# Interface mutations in a minibinder against a Rhodococcus anti-sigma factor antagonist

The starting design was an 89-residue helical minibinder, modeled with its first two helices against an anti-sigma factor antagonist from an unclassified Rhodococcus. All structures, and all gains, losses and ties in binding, were computed rather than measured.

Target sequence: MSKTASTEPMLQVGIEHRTDGIAVLSVCGEIDITTAPVLVPYLRKVTIDNGDLVLDLTRVPFLGCTGMALFDSAASRVRRRNATLTTAAQPQVRHILHRTGLDTTLGCCDTVDDALAAARRIPN

Starting binder sequence: MSDLEKIVKIFEEELEAIEKFLKKYPDNEEAREIGKALYNFIKKQAKKLLKEYGKIENEEEIKKLKKLLEKLEKKDFLKDFKKLMKEFN

Here is the predicted structure of the unmutated complex.
Amino acid sequence: MSKTASTEPMLQVGIEHRTDGIAVLSVCGEIDITTAPVLVPYLRKVTIDNGDLVLDLTRVPFLGCTGMALFDSAASRVRRRNATLTTAAQPQVRHILHRTGLDTTLGCCDTVDDALAAARRIPN
Amino acid sequence: MSDLEKIVKIFEEELEAIEKFLKKYPDNEEAREIGKALYNFIKKQAKKLLKEYGKIENEEEIKKLKKLLEKLEKKDFLKDFKKLMKEFN
């Protein structure tokens, strides 16, 4: 009898392309080395040919070094295109991002609405 | 238990994990991208910490961080990764 229910841990990723030109990448679940492969193709998609990016990490309870590395890489790609990246995350995730200096790199905010507003206001 | 000591330990553990991960999935493009991103991130963080802590009296952890950075700087992550994949295959 096979255990085909190895669906945990699951990482759910979605992309919303807004009419104002901002893409919102939403992640639900834990981001670590075992779940990160699910995230990679979505990050490629929103960083290759897109304007401003908001990372919605408000449903990510844990962000490890792997996740930080991927988002740091994504931020570099977005900024090379003269676009803006902002991020919404839970307090415990924002604390870790602050400790590594990524809070400024990812433009951290409390809520998705704040991240959206921040993305609209970034000067050239 | 210093903040720097905790960070260095985390970096060492993550490097070990990614090396196991890459060996387990040698032909996986996503795994290669994750490995490259993680090595680059750790290298950036190590350089940043050395600048921030370079004049701090925690010499033992600074030495560990310098050794980690030397290992990362000596390795061309892309070259080492390709060599490992060829030898493994």
């Amino acid at each position: 009898m096979s255990k085909t229910a190895s669906t945990e841990p699951m990482l759910q990723v979605g992309i919303e392309h807004r009419t104002d030109g901002i893409a919102v990448l939403s992640v639900c679940g834990e981001i670590d080395i075992t779940t990160a492969p699910v995230l990679v193709p979505y990050l490629r998609k929103v960083t290759i040919d897109n304007g401003d990016l908001v990372l919605d990490l408000t449903r990510v309870p844990f962000l490890g070094c792997t996740g930080m590395a991927l988002f740091d890489s994504a931020a570099s790609r977005v900024r090379r295109r003269n676009a803006t990246l902002t991020t919404a995350a839970q307090p415990q995730v924002r604390h870790i991002l602050h400790r590594t200096g990524l809070d400024t790199t990812l433009g951290c905010c409390d809520t998705v609405d704040d991240a959206l507003a921040a993305a609209r206001r970034i000067p050239n | 238990m210093s903040d720097l000591e905790k960070i260095v330990k985390i970096f060492e553990e993550e490097l070990e994990a990614i090396e196991k991960f890459l060996k387990k999935y040698p032909d996986n493009e996503e795994a290669r991208e994750i490995g490259k991103a993680l090595y680059n991130f750790i290298k950036k963080q190590a350089k940043k910490l050395l600048k921030e802590y370079g004049k701090i009296e925690n010499e033992e952890e600074i030495k560990k961080l310098k050794k980690l950075l030397e290992k990362l700087e000596k390795k061309d992550f892309l070259k080492d990764f390709k060599k490992l994949m060829k030898e493994f295959n």

Binder helix 2 made most of the contacts, laying Ile34, Ala37, Leu38 and Phe41 on a largely nonpolar target surface, flanked by salt bridges to target Arg44 and Asp72. From helix 1, binder Ile18 and Phe21 covered target Ile33. Each round mutated the current lead, initially this design.

## Round 1: D3W, F41Y, I42T

D3W removed a salt bridge to target Arg99, and I42T changed a contact with target Cys65. F41Y altered the ring lying against target Cys65, Met68, Ala69, Asp72 and Leu102. Predicted binding showed a large loss relative to the starting design. No reliable pose emerged, so contacts could not explain the result.

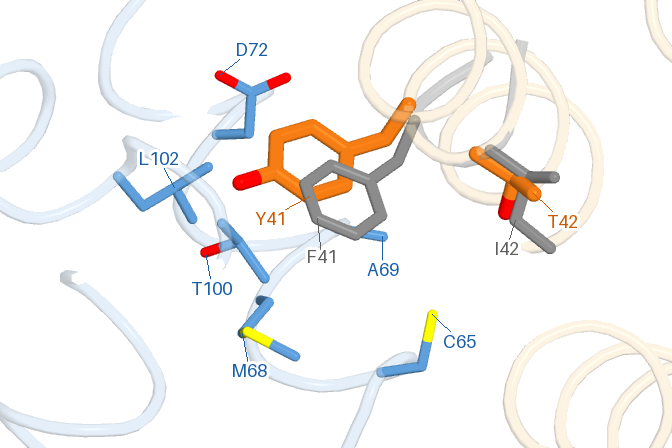
F41Y and I42T, overlaid on the earlier pose near target Cys65 and Met68, with old side chains gray, new ones orange and target residues blue. Dashes in these pictures mark polar contacts in a single prediction; only those that persist from model to model count as bonds in the text.

## Round 2: I18R, I34Y, L38S

I18R, I34Y and L38S replaced side chains resting, respectively, on target Ile33, the patch around target Ala36 and Val40, and target Cys65 and Ala69. The modeled grip loosened greatly, and the binder could not be placed with confidence. Added charge, bulk and polarity probably suited this nonpolar surface poorly.

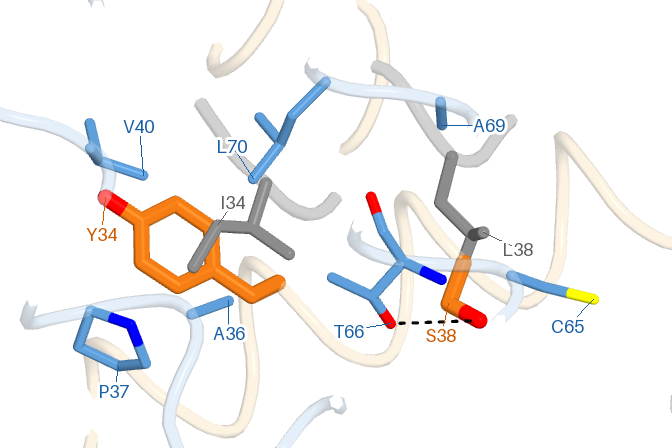
I34Y and L38S beside target Ala36, Val40, Cys65 and Ala69.

## Round 3: E14T, E30D, K75G

E14T replaced a glutamate that touched target Cys65 and hydrogen-bonded to Thr66. E30D shortened one that met target Pro37, Val40 and Arg44, while K75G lay in a loop outside the interface. When these were modeled, the complex was stabilized, and the variant became the current lead.

Binder Asp30 kept the salt bridge to target Arg44, binder Thr14 only grazed target Cys65, and binder Leu38 reached target Thr66. Removing a charge beside the nonpolar patch may have outweighed the hydrogen bonds lost, though no mutation was tested alone.

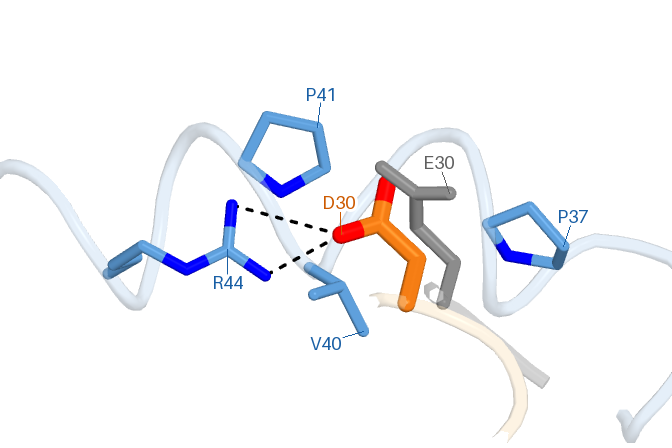
E30D beside target Pro37, Val40 and Arg44.

## Round 4: F41W, K44L, Q45H

F41W enlarged the ring against target Met68 and Leu102, K44L removed the salt bridge to target Asp72, and Q45H replaced a hydrogen-bond donor to the target Thr100 backbone. Predicted binding worsened sharply, leaving no dependable pose. Crowding and lost polar contacts were both plausible causes.

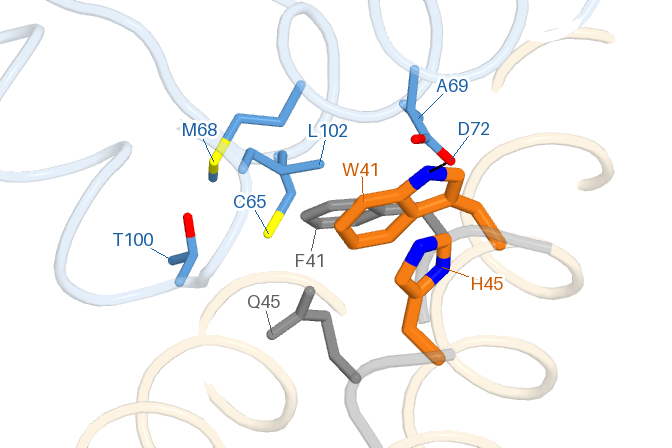
F41W and Q45H near target Met68, Thr100 and Leu102.

## Round 5: E29M, L38F, F41Y

E29M changed a residue that now only brushed target Arg44, while L38F and F41Y enlarged side chains sharing target Cys65 and Ala69. Against the current lead, the computed outcome was a large loss. No convincing bound arrangement was found, possibly because the center of the interface had little spare room.

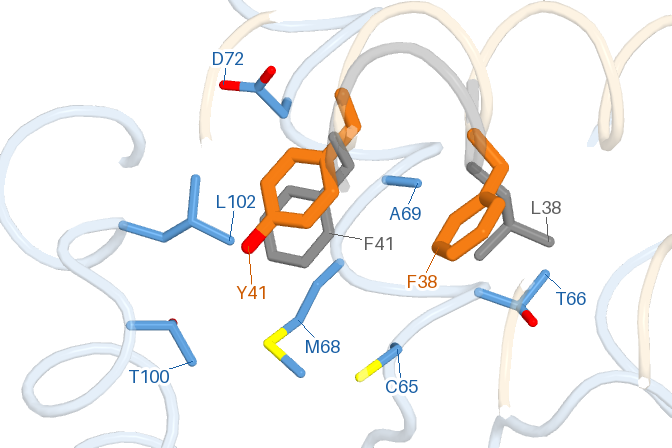
F41Y and L38F near target Cys65, Thr66 and Ala69.

## Round 6: A31L, K36V, N40R

A31L, K36V and N40R changed helix 2 positions that had no persistent target contact. Afterward, the binder was predicted to hold the target more tightly, and all three were carried forward.

Binder Leu31 lightly touched target Pro37, which binder Phe21 released, and binder Ile42 regained contact with target Cys65. The new valine and arginine stayed off the target, so the contacts did not clearly explain the gain.

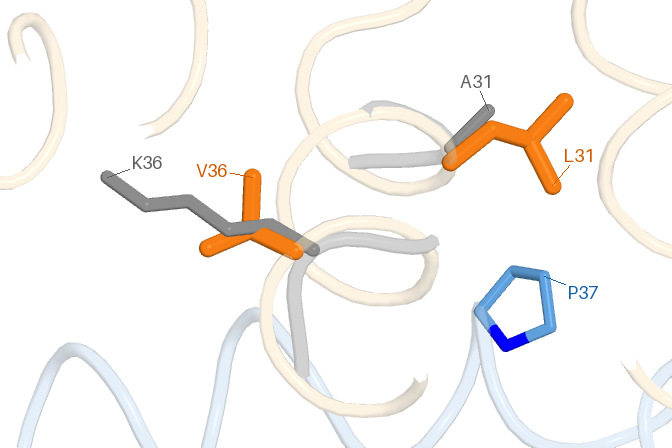
A31L and K36V with target Pro37.

## Round 7: I18L, D30F, L38I

I18L reshaped a contact with target Ile33, and L38I one with target Cys65 and Ala69. D30F replaced the aspartate that touched target Val40 and paired with Arg44. The predicted result was parity with the current lead, which was retained.

Binder Phe30 spread over target Pro37, Val40, Pro41 and Arg44, perhaps offsetting its lost charge, as might a renewed salt bridge from binder Glu29. Binder Ile38 shifted from target Cys65 to Thr66, and binder Leu18 scarcely reached target Ile33.

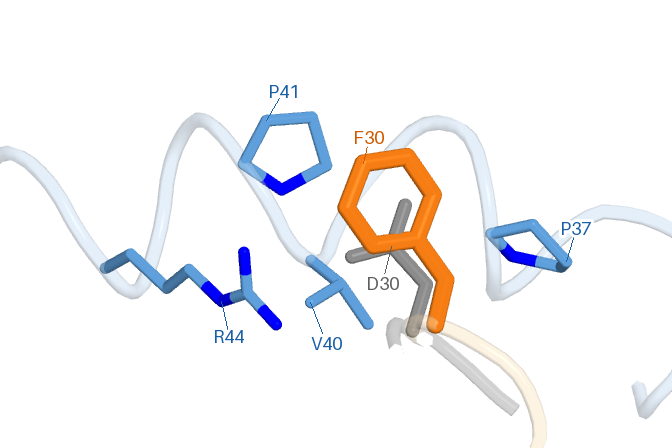
D30F beside target Pro37, Val40, Pro41 and Arg44.

## Round 8: I34M, K44L, Q45M

I34M lengthened a side chain on target Ala36, Pro37 and Val40. K44L and Q45M replaced the polar partners of target Asp72 and Thr100. The computed grip loosened. Binder Met34 traded target Val40 for Thr66 and Leu70, while binder Ile18 and Ala37 lost their packing. That rearrangement, with the missing salt bridge and backbone hydrogen bond, probably contributed.

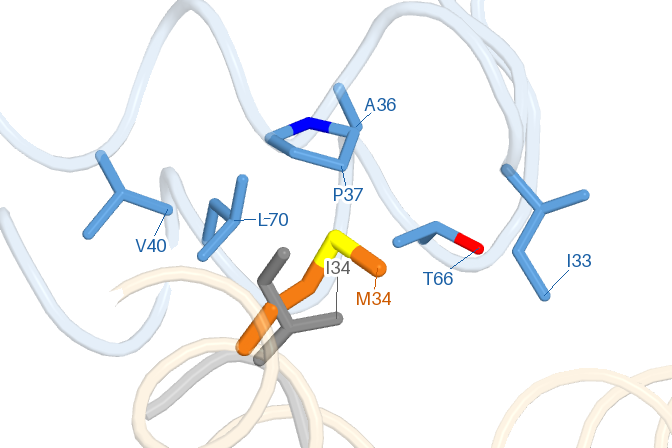
I34M among target Ala36, Pro37, Thr66 and Leu70.

## Round 9: I18M, A37I, L65V

I18M changed a contact with target Ile33, A37I enlarged the alanine on target Ala69 and Leu70, and L65V lay off the interface in helix 3. The modeled complex was destabilized. Binder Met18 kept its contact and Ile37 additionally reached target Ser73, but neighboring binder residues lost packing on target Val40 and Ala69. The larger side chain may have propped helix 2 away.

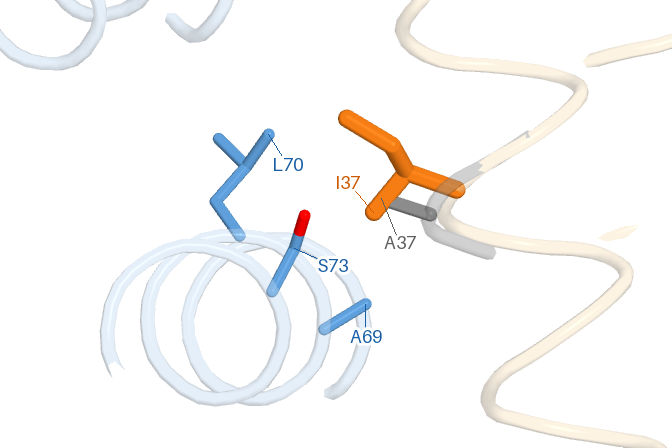
A37I beside target Ala69, Leu70 and Ser73.

## Round 10: F11Y, R32K, I34T

F11Y added a hydroxyl to a ring on target Cys65, and R32K changed a residue without lasting target contact. I34T shrank the side chain on target Ala36, Pro37 and Val40. Predicted binding improved, making this the current lead.

Binder Tyr11 stayed on target Cys65, binder Thr34 met target Ala36 and Leu70, and binder Asp30 gained target Pro37 and Pro41. A smaller residue at position 34 may have let the helix seat better, although its effect was not isolated.

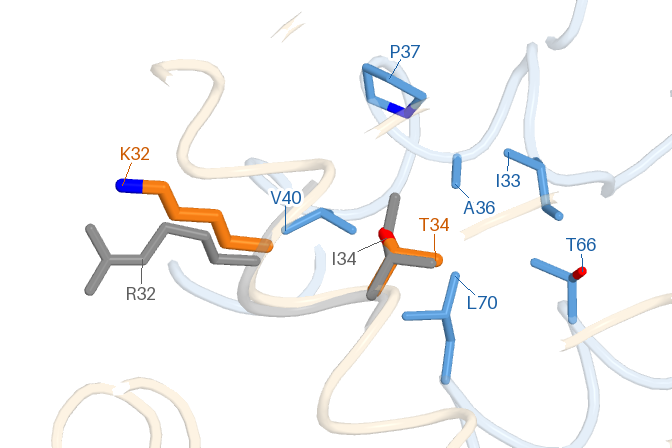
I34T and R32K with target Ala36, Pro37, Val40 and Leu70.

## Round 11: T14A, E33R, F41Y

T14A trimmed a contact with target Cys65, E33R reversed the charge paired with target Arg44 and Arg77, and F41Y modified the ring on target Met68 and Leu102. The computed outcome was a large loss against the current lead.

Binder Ala14 and Tyr41 kept their predecessors' contacts. However, binder Arg33 put a positive charge near target Arg44, and binder Asp30 lost its salt bridge. Repulsion was a likely contributor, though a cost from the tyrosine could not be excluded.

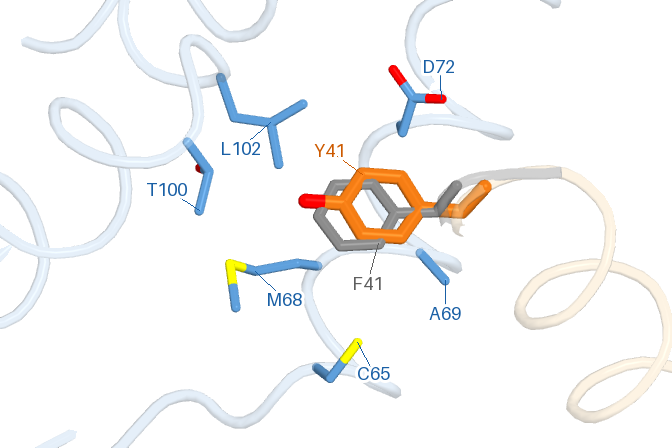
F41Y among target Cys65, Met68, Asp72 and Leu102.

## Round 12: A17F, A37T, K44N

A17F enlarged a residue that skimmed target Ile33, A37T changed the contact with target Ala69 and Leu70, and K44N replaced the partner of target Asp72. The binder was then expected to hold on more loosely. Binder Phe17 covered target Ile33 and Thr34, and binder Thr37 kept its packing, but Asn44 no longer reached the target. Losing that salt bridge, and binder Lys48's hydrogen bond, apparently outweighed the added packing.

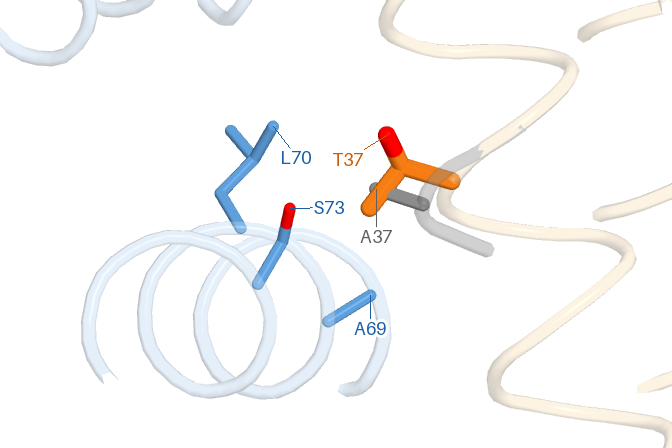
A37T beside target Ala69, Leu70 and Ser73.

## Round 13: F21Y, E33D, L38Q

F21Y altered the ring on target Ile33 and Thr34, and E33D shortened the acid contacting target Val40, Arg44 and Arg77. L38Q replaced the leucine on target Ile33, Cys65 and Ala69. Predicted binding fell far below that of the current lead.

Binder Tyr21 preserved the ring's contacts, but Asp33 kept only target Arg44. Binder Gln38 hydrogen-bonded to target Thr66, which probably did not repay the cost of moving an amide out of water.

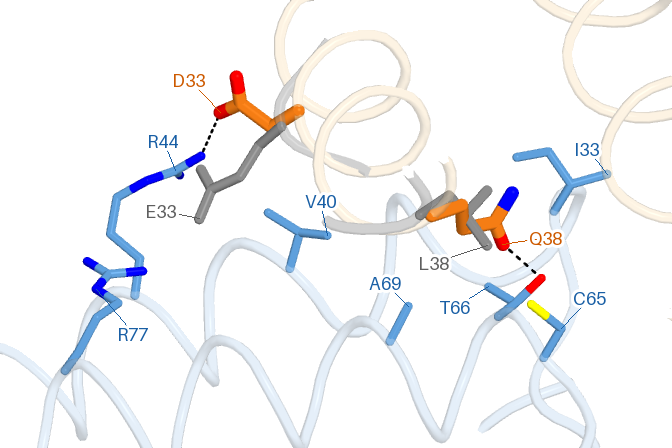
L38Q and E33D with target Arg44, Thr66, Ala69 and Arg77.

## Round 14: L31I, A37T, F41M

L31I changed a contact with target Pro37, A37T one with target Ala69 and Leu70, and F41M removed the ring against target Met68 and Leu102. The predicted grip loosened markedly, with no trustworthy pose to inspect. Flexible methionine may have been a poor substitute for a flat ring.

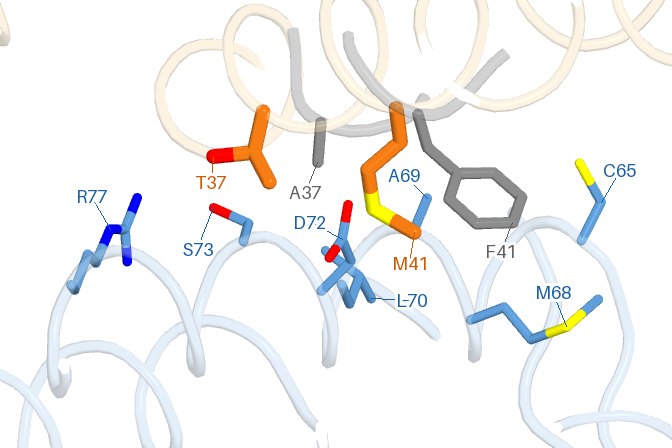
F41M and A37T, overlaid on the earlier pose near target Met68, Ala69 and Leu70.

## Round 15: T14I, L38V, K44Y

T14I and L38V changed side chains touching target Cys65, and K44Y replaced the lysine paired with target Asp72. In the model, the complex was destabilized. Binder Ile14 kept its contact, but Val38 gave up target Ile33 and Cys65 for Thr66, and binder Tyr44 found no steady partner. Valine's shorter reach and the lost salt bridge were likely causes.

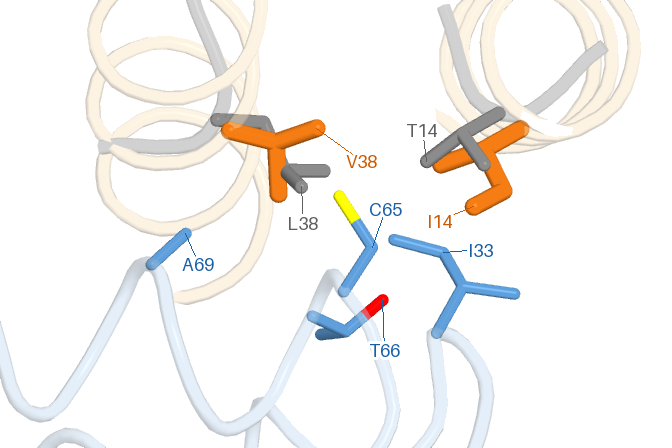
L38V and T14I near target Ile33, Cys65, Thr66 and Ala69.

## Round 16: A17K, K48R, M85F

A17K lengthened a residue grazing target Ile33, K48R changed a hydrogen-bond donor to the target Thr100 backbone, and M85F lay off the interface in helix 4. Computed binding held about level, and the current lead stayed. Binder Lys17 rested on target Ile33, and binder Arg48 bonded to the backbones of target Arg99 and Thr100. These peripheral contacts may have been too exposed to add much.

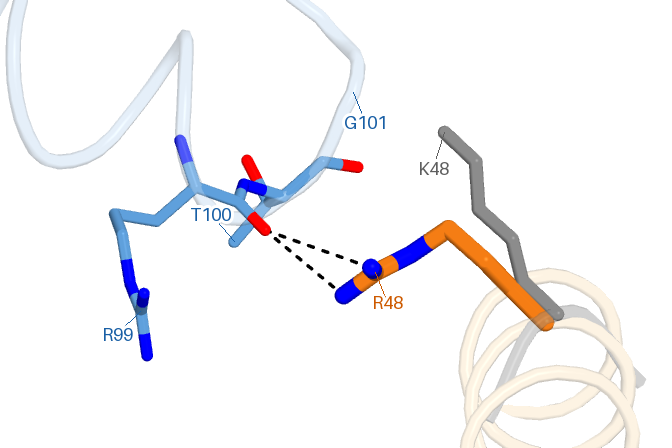
K48R beside target Arg99, Thr100 and Gly101.

## Round 17: F21V, L38F, K44N

F21V shrank the side chain on target Ile33 and Thr34, L38F enlarged the one on target Ile33, Cys65 and Ala69, and K44N removed the charge facing target Asp72. Compared with the current lead, the predicted outcome was a large loss.

Binder Phe38 lay on target Cys65, Thr66 and Ala69, but binder Val21 and Asn44 disengaged and Asp30 lost its salt bridge. These separate losses probably compounded.

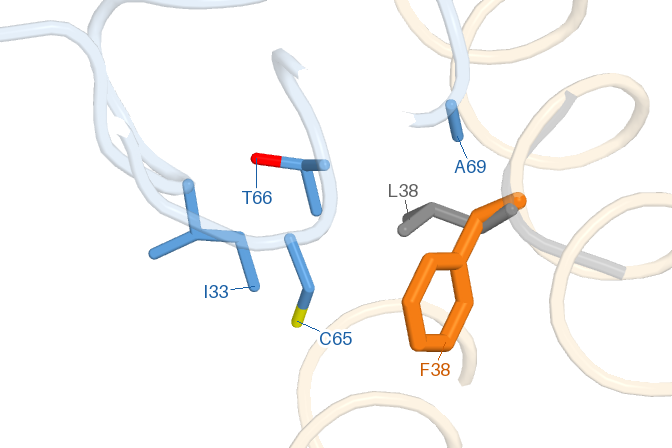
L38F among target Ile33, Cys65, Thr66 and Ala69.

## Round 18: F41M, K44H, N89Y

F41M replaced the ring on target Met68 and Leu102, K44H the partner of target Asp72, and N89Y a terminal residue that brushed target Arg80. The binder was then predicted to hold on far more loosely, and its placement was uncertain. Loss of the ring and histidine's largely neutral state may both have mattered.

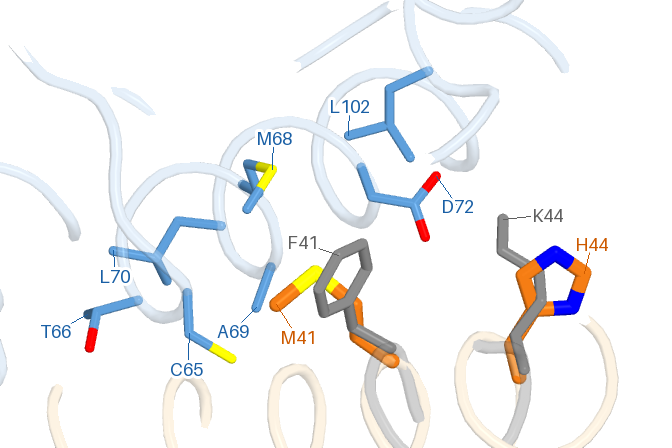
F41M and K44H, overlaid on the earlier pose near target Met68, Asp72 and Leu102.

## The final design and what the predictions favor

The best design came from round 10, and its predicted binding was far better than that of the start, with a confidently modeled interface. It carried F11Y, E14T, E30D, A31L, R32K, I34T, K36V, N40R and K75G.

Final binder sequence: MSDLEKIVKIYEETLEAIEKFLKKYPDNEDLKETGVALYRFIKKQAKKLLKEYGKIENEEEIKKLKKLLEKLEKGDFLKDFKKLMKEFN

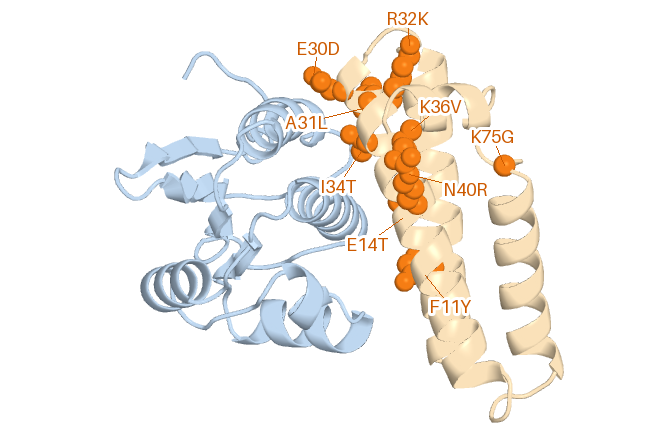
The final complex, with the target pale blue, the binder pale orange and side chains that differ from the start as orange spheres.

Because mutations came in groups, preferences at single positions remain inferences. At the center, the predictions favored binder Phe41 against target Cys65, Met68, Ala69 and Leu102; every variant replacing it fared far worse. Nearby, they favored leucine or possibly isoleucine at binder position 38, and small residues at 34 and 37 (threonine and alanine). On helix 1, the favored design covered target Ile33 with Ile18 and Phe21, and target Cys65 with uncharged Tyr11 and Thr14.

At the rim, the predictions favored complementary charges: binder Asp30 and Glu33 facing target Arg44, the longer glutamate also reaching target Arg77, and binder Lys44 facing target Asp72. Binder Gln45 and Lys48 supplied hydrogen bonds to the target Thr100 backbone. Phenylalanine at binder position 30 and arginine at 48 appeared tolerable. The changes to avoid were replacing binder Phe41 or Lys44, adding bulk at 34 or 37, placing polar, aromatic or shorter residues at 38, and putting positive charge beside target Arg44.